Side-chain changes in a minibinder against a bacterial cytidyltransferase-like protein

The binder covers a surface of helices and loops on its target, a bacterial cytidyltransferase-like domain-containing protein. This surface mixes hydrophobic side chains with tyrosines, acidic residues and lysines, and the 93-residue minibinder meets it mainly through four strands.

Target sequence: MNHKEKIKSLDEILQIAAEAKKEGKKIVTTNGSFDLFHAGHIDLLKKAKERGDLLIVGVNSDKSVKEYKKKPGRPIIPDKYRAELLAAIMYVDYVFLFDDLIPNSWLEKIRPDVHANSAEYGTKCVETEVLDQYGGELFLVPKEDIPLSTSLIEEKIKAEK

Starting binder sequence: SEEVKEKAEKAVEEARRAAEENKNDLEKLKERVREIARKYFGVEAKLFEGPRGDNDVLFVAIRIPGGYKLMLVFDFDEEGKPVALRFSILIPL

Folding the sequences together gives this model.
């Protein structure tokens, strides 16, 4: 199986989601930049997948990350390769890129049974505006004590120079 | 519809001006945004604050009768003061 086949357009995702719902499958979504990939990302994806039958991951495009982060040099990894890496993860069923700063426009369309966020975003995150409309569940993924982040990795690299 | 799109354009322009007029007063900006939603659409806006990158933003959701949603996103500066309307989007539901 070629993992790149998991990378879909939003239109393709909508067709996949509609078919999965007809089959009674539970759809989970999550989203993020997933820049410098690390074990904390794996833990989040595993726990998200455990909440349903299909895990669909929205990945911020380069345009979206540049608008969102507003820092020189971000994103560190181009969106094509971030999506490709995610598509190779055993827990991830489908991946798509999106340009918006937030997932809400595609959440309106996919209407997943569960949307997973890192617990740091809290129960009052902007995604609930959509989820509450149709009774979708917000799953706040418990934060593991894994001391890794894109920023921390970047700082360690800079400190060794 | 064309009428909803026209009202949304006017609401967005007024929201842009509200951000410009209230650069130092987040609570006043929030009040103005709620007034705009009531004025143009007769509804209450839902407001969310939160980090999206290095700075906080204010997200505004306005569910318009007739099957549309207007989203507004306002940027803050490093001091937490509103700066500008970053973007808007009219979403058919």
């Amino acid at each position: 199986m070629n993992h790149k086949e998991k990378i879909k357009s939003l239109d393709e995702i909508l067709q996949i989601a509609a078919e999965a719902k007809k089959e009674g499958k539970k759809i989970v979504t999550t989203n993020g930049s997933f820049d410098l990939f690390h074990a904390g990302h794996i833990d989040l994806l595993k726990k998200a997948k455990e909440r349903g039958d299909l895990l669909i991951v929205g990945v911020n495009s380069d345009k979206s990350v540049k608008e969102y982060k507003k820092k020189p040099g971000r994103p560190i990894i181009p969106d094509k390769y971030r999506a490709e890496l995610l598509a190779a993860i055993m827990y991830v069923d489908y991946v798509f890129l999106f340009d918006d700063l937030i997932p809400n426009s595609w959440l309106e369309k996919i209407r997943p049974d569960v949307h997973a966020n890192s617990a740091e975003y809290g129960t009052k995150c902007v995604e609930t505006e959509v989820l509450d409309q149709y009774g979708g569940e917000l799953f706040l993924v418990p934060k593991e004590d894994i001391p890794l982040s894109t920023s921390l990795i970047e700082e360690k690299i800079k400190a060794e120079k | 519809s064309e009428e909803v799109k026209e009202k949304a354009e006017k609401a967005v322009e007024e929201a842009r001006r509200a951000a410009e007029e209230n650069k130092n007063d987040l609570e006043k900006l929030k009040e103005r945004v709620r007034e705009i939603a009531r004025k143009y659409f007769g509804v209450e806006a839902k407001l969310f604050e939160g980090p999206r990158g290095d700075n906080d933003v204010l997200f505004v959701a306005i569910r318009i009768p007739g099957g549309y949603k207007l989203m507004l996103v306002f940027d803050f500066d490093e001091e937490g003061k509103p700066v500008a309307l970053r973007f808007s989007i009219l979403i058919p539901l």

None of these binders has been made or tested, so structures and binding effects alike are predictions. Each round alters the working design, meaning the best sequence so far.

Round 1 makes the change R52L on the binder's first strand. R52 rests against target Y68 and Y121 and forms a salt bridge with E127. With this change, binding is expected to stay level with the starting design. The leucine only grazes target Y68, L101 and I102, while binder P51 gains contact with target Y121. Gains and losses may cancel, and R52 stays.

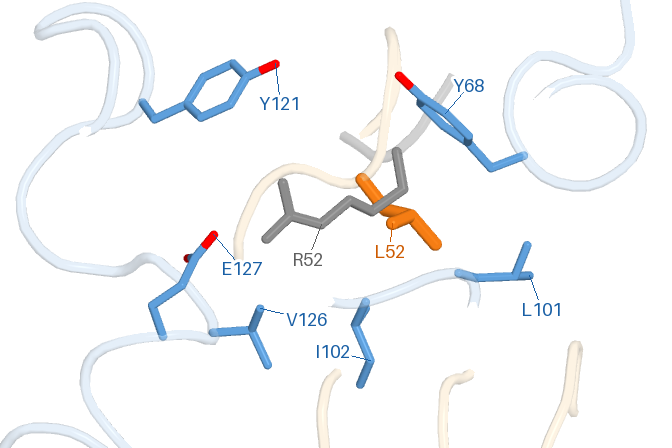
R52L, with the old side chain in gray, the new one in orange, and target residues including Y68, Y121 and E127 in blue. Throughout, dashed lines are the polar contacts of just the one model drawn; only those that persist from model to model count as bonds in the text.

Round 2 combines D54G in a loop with F87Y on the fourth strand. Binder D54 touches target K71, and F87 lies against target L101. For this variant, predicted affinity rises relative to the working design. The glycine makes no lasting contact, while the tyrosine keeps target L101, reaches E67 and hydrogen bonds to D100. Adding a hydroxyl while keeping the ring plausibly suits this partly polar spot, but neither change is tried alone. Both are carried forward.

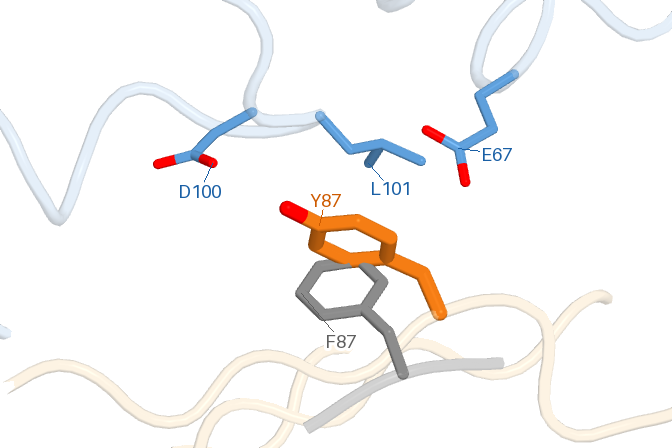
F87Y beside target E67, D100 and L101.

Round 3 tries F48I on the first strand, where the phenylalanine covers target C125, V126 and E129. The call here is that predicted binding is flat. Of those partners, isoleucine keeps only E129, though new contacts from binder R52 and F59 may compensate. The working design keeps F48.

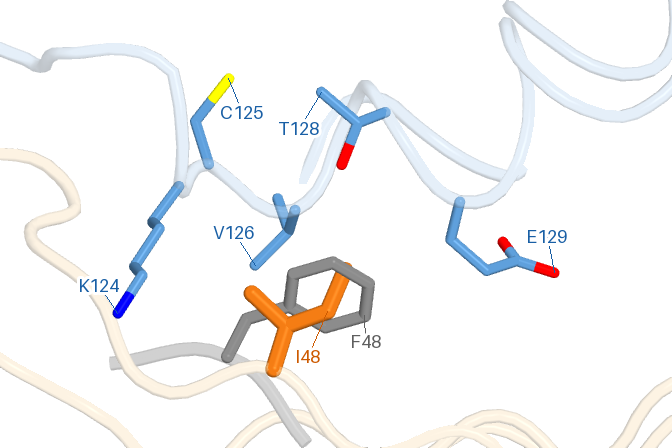
F48I beside target C125, V126 and E129.

Round 4 makes R63L on the second strand. The arginine forms salt bridges with target E108 and E129 and leans on Q133. In the prediction, this variant seems to bind far less strongly than the working design. Leucine finds no stable partner, probably because a short, uncharged side chain can neither reach the glutamates nor complement their charge. R63 stays.

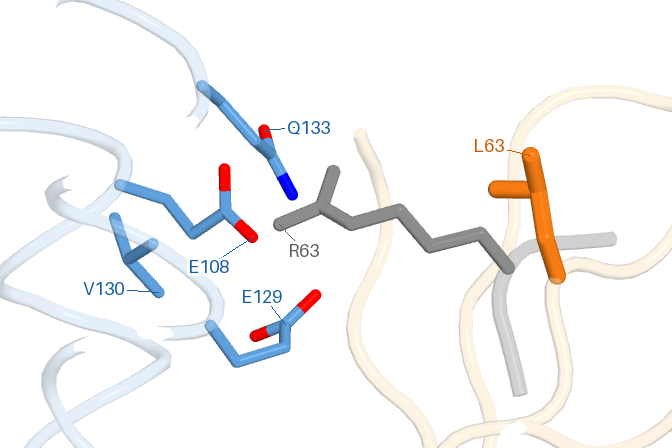
R63L beside target E108, E129 and Q133.

Round 5 pairs F59D on the second strand with D75E on the third. Binder F59 sits against target I102 and V126, and D75 forms a salt bridge with target K70. Once both changes are made, binding is expected to drop far below that of the working design. No reliable bound arrangement emerges, so there are no new contacts to read. Placing a charge against hydrophobic residues is a likely cost, but its effect cannot be separated from that of D75E. Neither is kept.

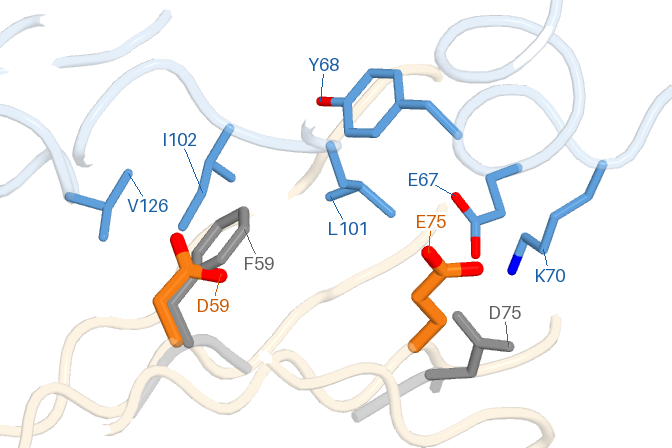
F59D and D75E laid onto the earlier design's pose, near target K70, I102 and V126.

Round 6 tries R63N, replacing the arginine that bridges target E108 and E129 with a small polar residue. Computed affinity falls steeply relative to the working design. The asparagine only brushes target E129 and Q133, which suggests that polarity is not enough without length and positive charge. The change is set aside.

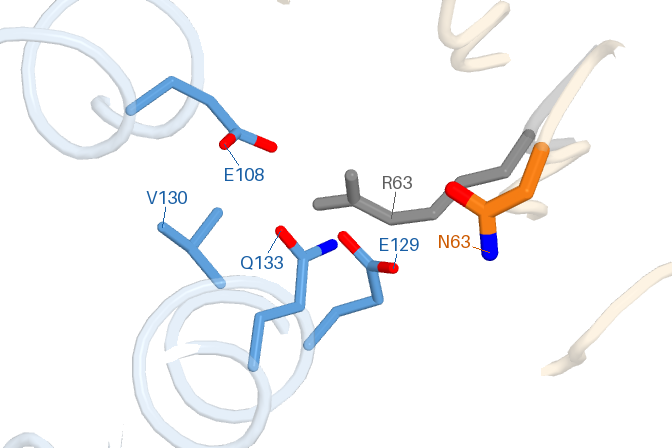
R63N beside target E108, E129 and Q133.

Round 7 makes R86N on the fourth strand. R86 hydrogen bonds to the backbone of target E67 and Y68, but also lies close to the positive charge of K70. The prediction for R86N is that binding is flat. Asparagine hydrogen bonds to target K70, while binder D75 loses its salt bridge to that lysine. Relief from repulsion may balance the lost bonds, and R86 remains.

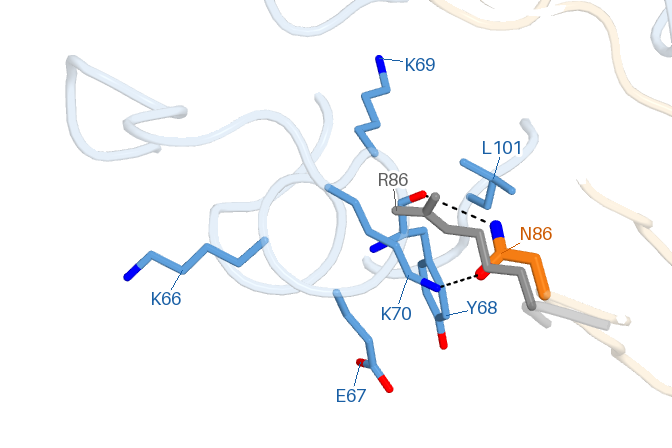
R86N beside target E67, Y68 and K70.

Round 8 combines N55F and R63M, both on the second strand. Binder N55 touches target Y68, and R63 pairs with target E108 and E129. As modelled, the variant appears to bind much less strongly than the working design. Its placement on the target is uncertain. Losing the arginine's charge would fit the earlier results at position 63, although the bulky phenylalanine could also contribute. Both changes are dropped.

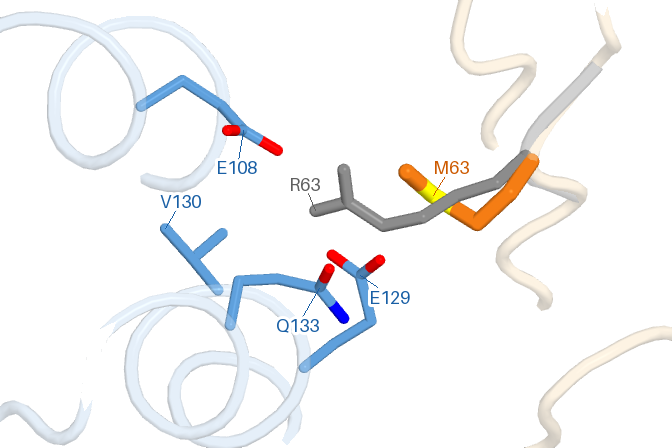
R63M laid onto the earlier design's pose, near target E108, E129 and Q133.

Round 9 makes R52L in the working design that carries G54 and Y87. Here R52 has no persistent contact with the target. With leucine in its place, binding is expected to increase. L52 settles against target Y68 and L101, both suitable partners for a hydrophobic side chain. In round 1 the same change gave up a salt bridge and gained little packing, which may explain why its effect depends on the surrounding sequence. L52 joins the working design.

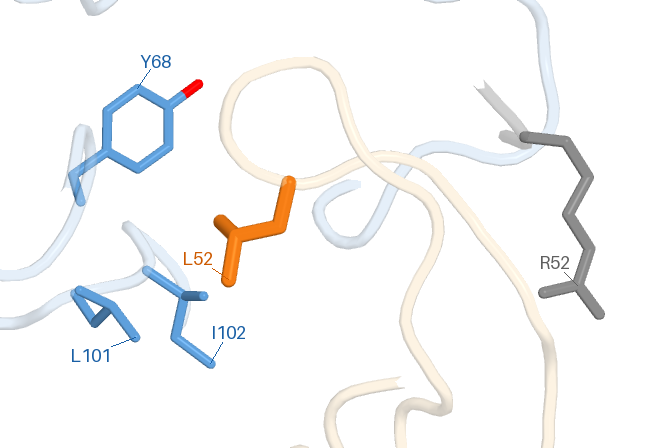
R52L near target Y68, L101 and I102, with the old binder laid onto the new pose.

Round 10 pairs E49V on the first strand with R63K. Binder E49 skims target K124, while R63 holds its salt bridges to target E108 and E129. For this variant, predicted affinity falls relative to the working design. Valine likewise skims K124, and the lysine makes no sustained contact. Charge alone may not replace arginine's longer reach and broad, forked tip, though E49V could share the blame. Neither is carried forward.

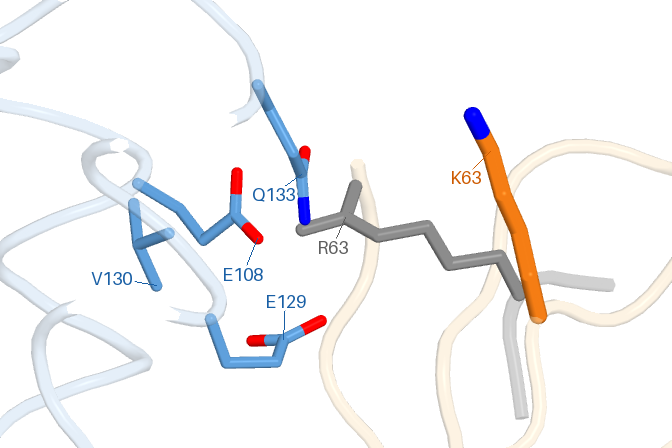
R63K beside target E108, E129 and Q133.

Round 11 tries K69H on the third strand. Binder K69 lies along target E108 and E129 and forms salt bridges with both. The call is that predicted binding is down. Histidine offers only a hydrogen bond to E108. Being shorter and mostly neutral, it probably matches this acidic patch less well, so the lysine stays.

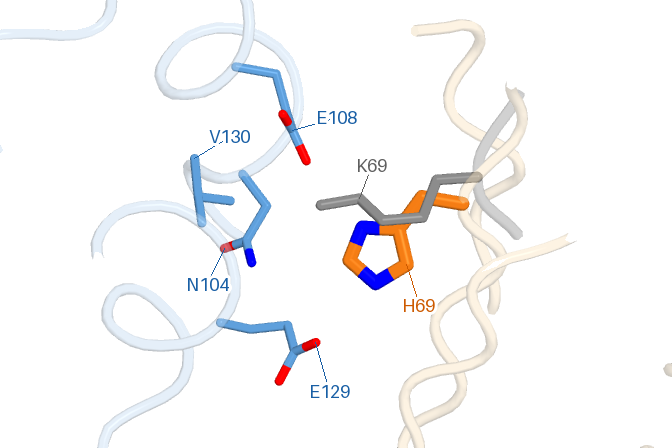
K69H beside target N104, E108 and E129.

Round 12 makes F48W, where the phenylalanine now touches target V126 and E129. The modelled variant seems to bind more strongly than the working design. Tryptophan preserves both contacts, extends to target K124 and hydrogen bonds to its backbone. The likely advantage is a larger ring with a hydrogen bond donor, which neither phenylalanine nor isoleucine supplies. W48 is carried forward.

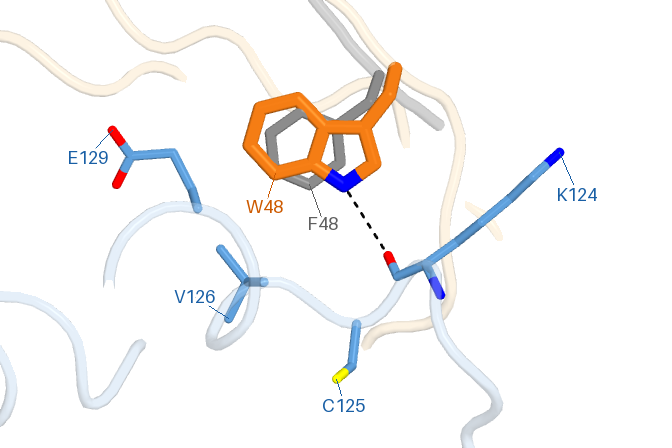
F48W beside target K124, V126 and E129.

Round 13 tries R86H. The arginine bonds to the backbone of target E67 and Y68, touches L101 and remains near the like charge of K70. Once histidine replaces it, binding is expected to stay level with the working design. H86 hydrogen bonds to both the backbone and side chain of target E67 and rests on K70. As with asparagine, one set of polar contacts appears to substitute for another. R86 is retained.

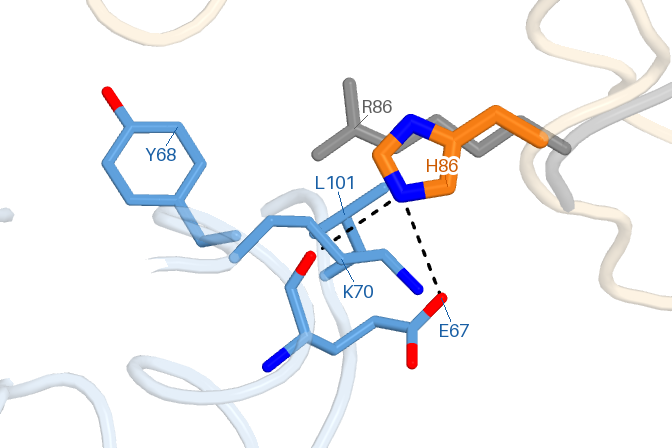
R86H beside target E67, Y68, K70 and L101.

Round 14 makes L93Q at the binder's C-terminus, where the leucine lies against target E108. Computed affinity falls relative to the working design. Glutamine hydrogen bonds to E108, but binder R63 loses its salt bridge to that residue and binder K69 no longer packs against it. The new bond may come at the expense of more valuable interactions. L93 stays.

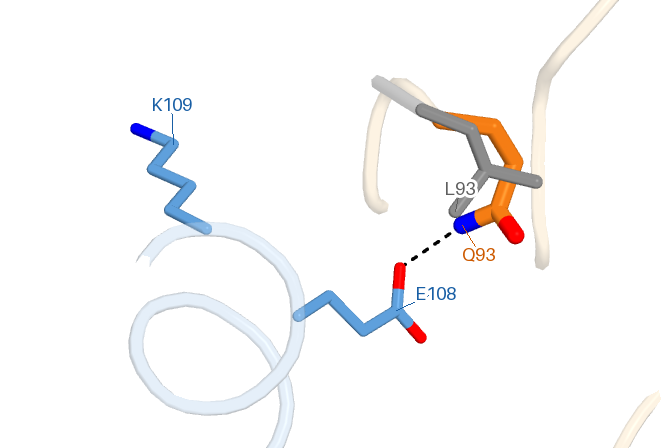
L93Q beside target E108 and K109.

Round 15 tries G50E on the first strand, where the glycine makes only faint contact with target K124. The prediction here is that binding is sharply down. The variant has no dependable pose, so contacts cannot explain the result. There may be too little room for a side chain, or the strand may need glycine's flexibility. G50 is kept.

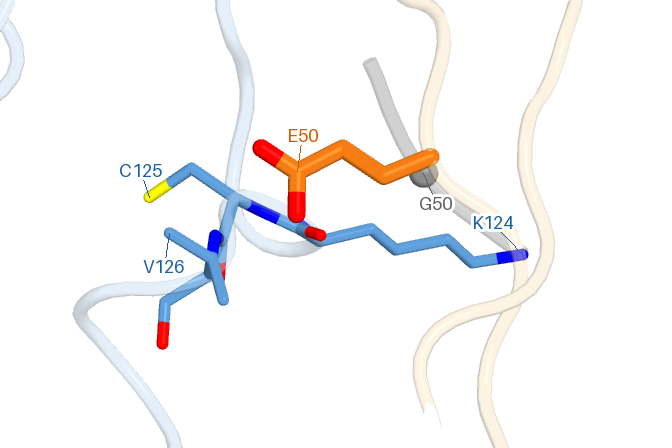
G50E laid onto the earlier design's pose, near target K124, C125 and V126.

Round 16 makes Y87L. In the current working design, the tyrosine rests on target L101 and I102 and hydrogen bonds to the backbone of L101. In the prediction, this variant seems to bind less strongly. Leucine still touches both residues but cannot make the hydrogen bond, and binder L52 loses contact with target L101. This suggests that tyrosine offers more than hydrophobic bulk, and Y87 remains.

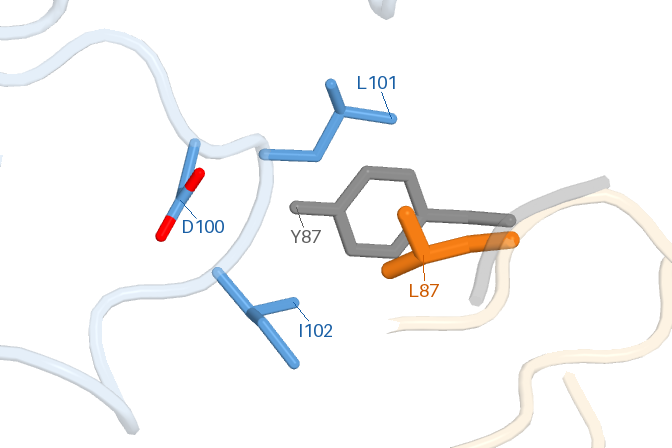
Y87L beside target D100, L101 and I102.

The best design overall is the one from round 12, which carries F48W, R52L, D54G and F87Y and is predicted to bind far more strongly than the start.

Final binder sequence: SEEVKEKAEKAVEEARRAAEENKNDLEKLKERVREIARKYFGVEAKLWEGPLGGNDVLFVAIRIPGGYKLMLVFDFDEEGKPVALRYSILIPL

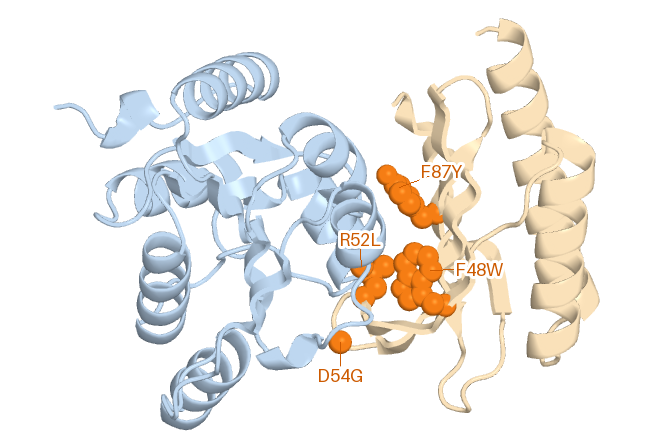
The whole final complex, with the target in pale blue, the binder in pale orange and the side chains that differ from the start as orange spheres.

Against this target, the predictions favor long, positively charged side chains facing its E108 and E129. Arginine at binder position 63 and lysine at 69 fill that role, with leucine at 93 alongside. Every variant lacking R63 has weaker predicted binding, even the double change that puts lysine there.

Around target Y68, L101, I102 and V126, the predictions favor hydrophobic packing, especially from rings that can also donate a hydrogen bond. In the binder that means tryptophan at 48, tyrosine at 87, leucine at 52 and probably phenylalanine at 59. Position 86 is more forgiving, with arginine, asparagine and histidine faring about equally, while the separate value of glycine at 54 is unknown.

The changes they disfavor are shorter or neutral residues at binder positions 63 and 69, glutamine at 93, leucine at 87, glutamate at 50, and F59D together with D75E.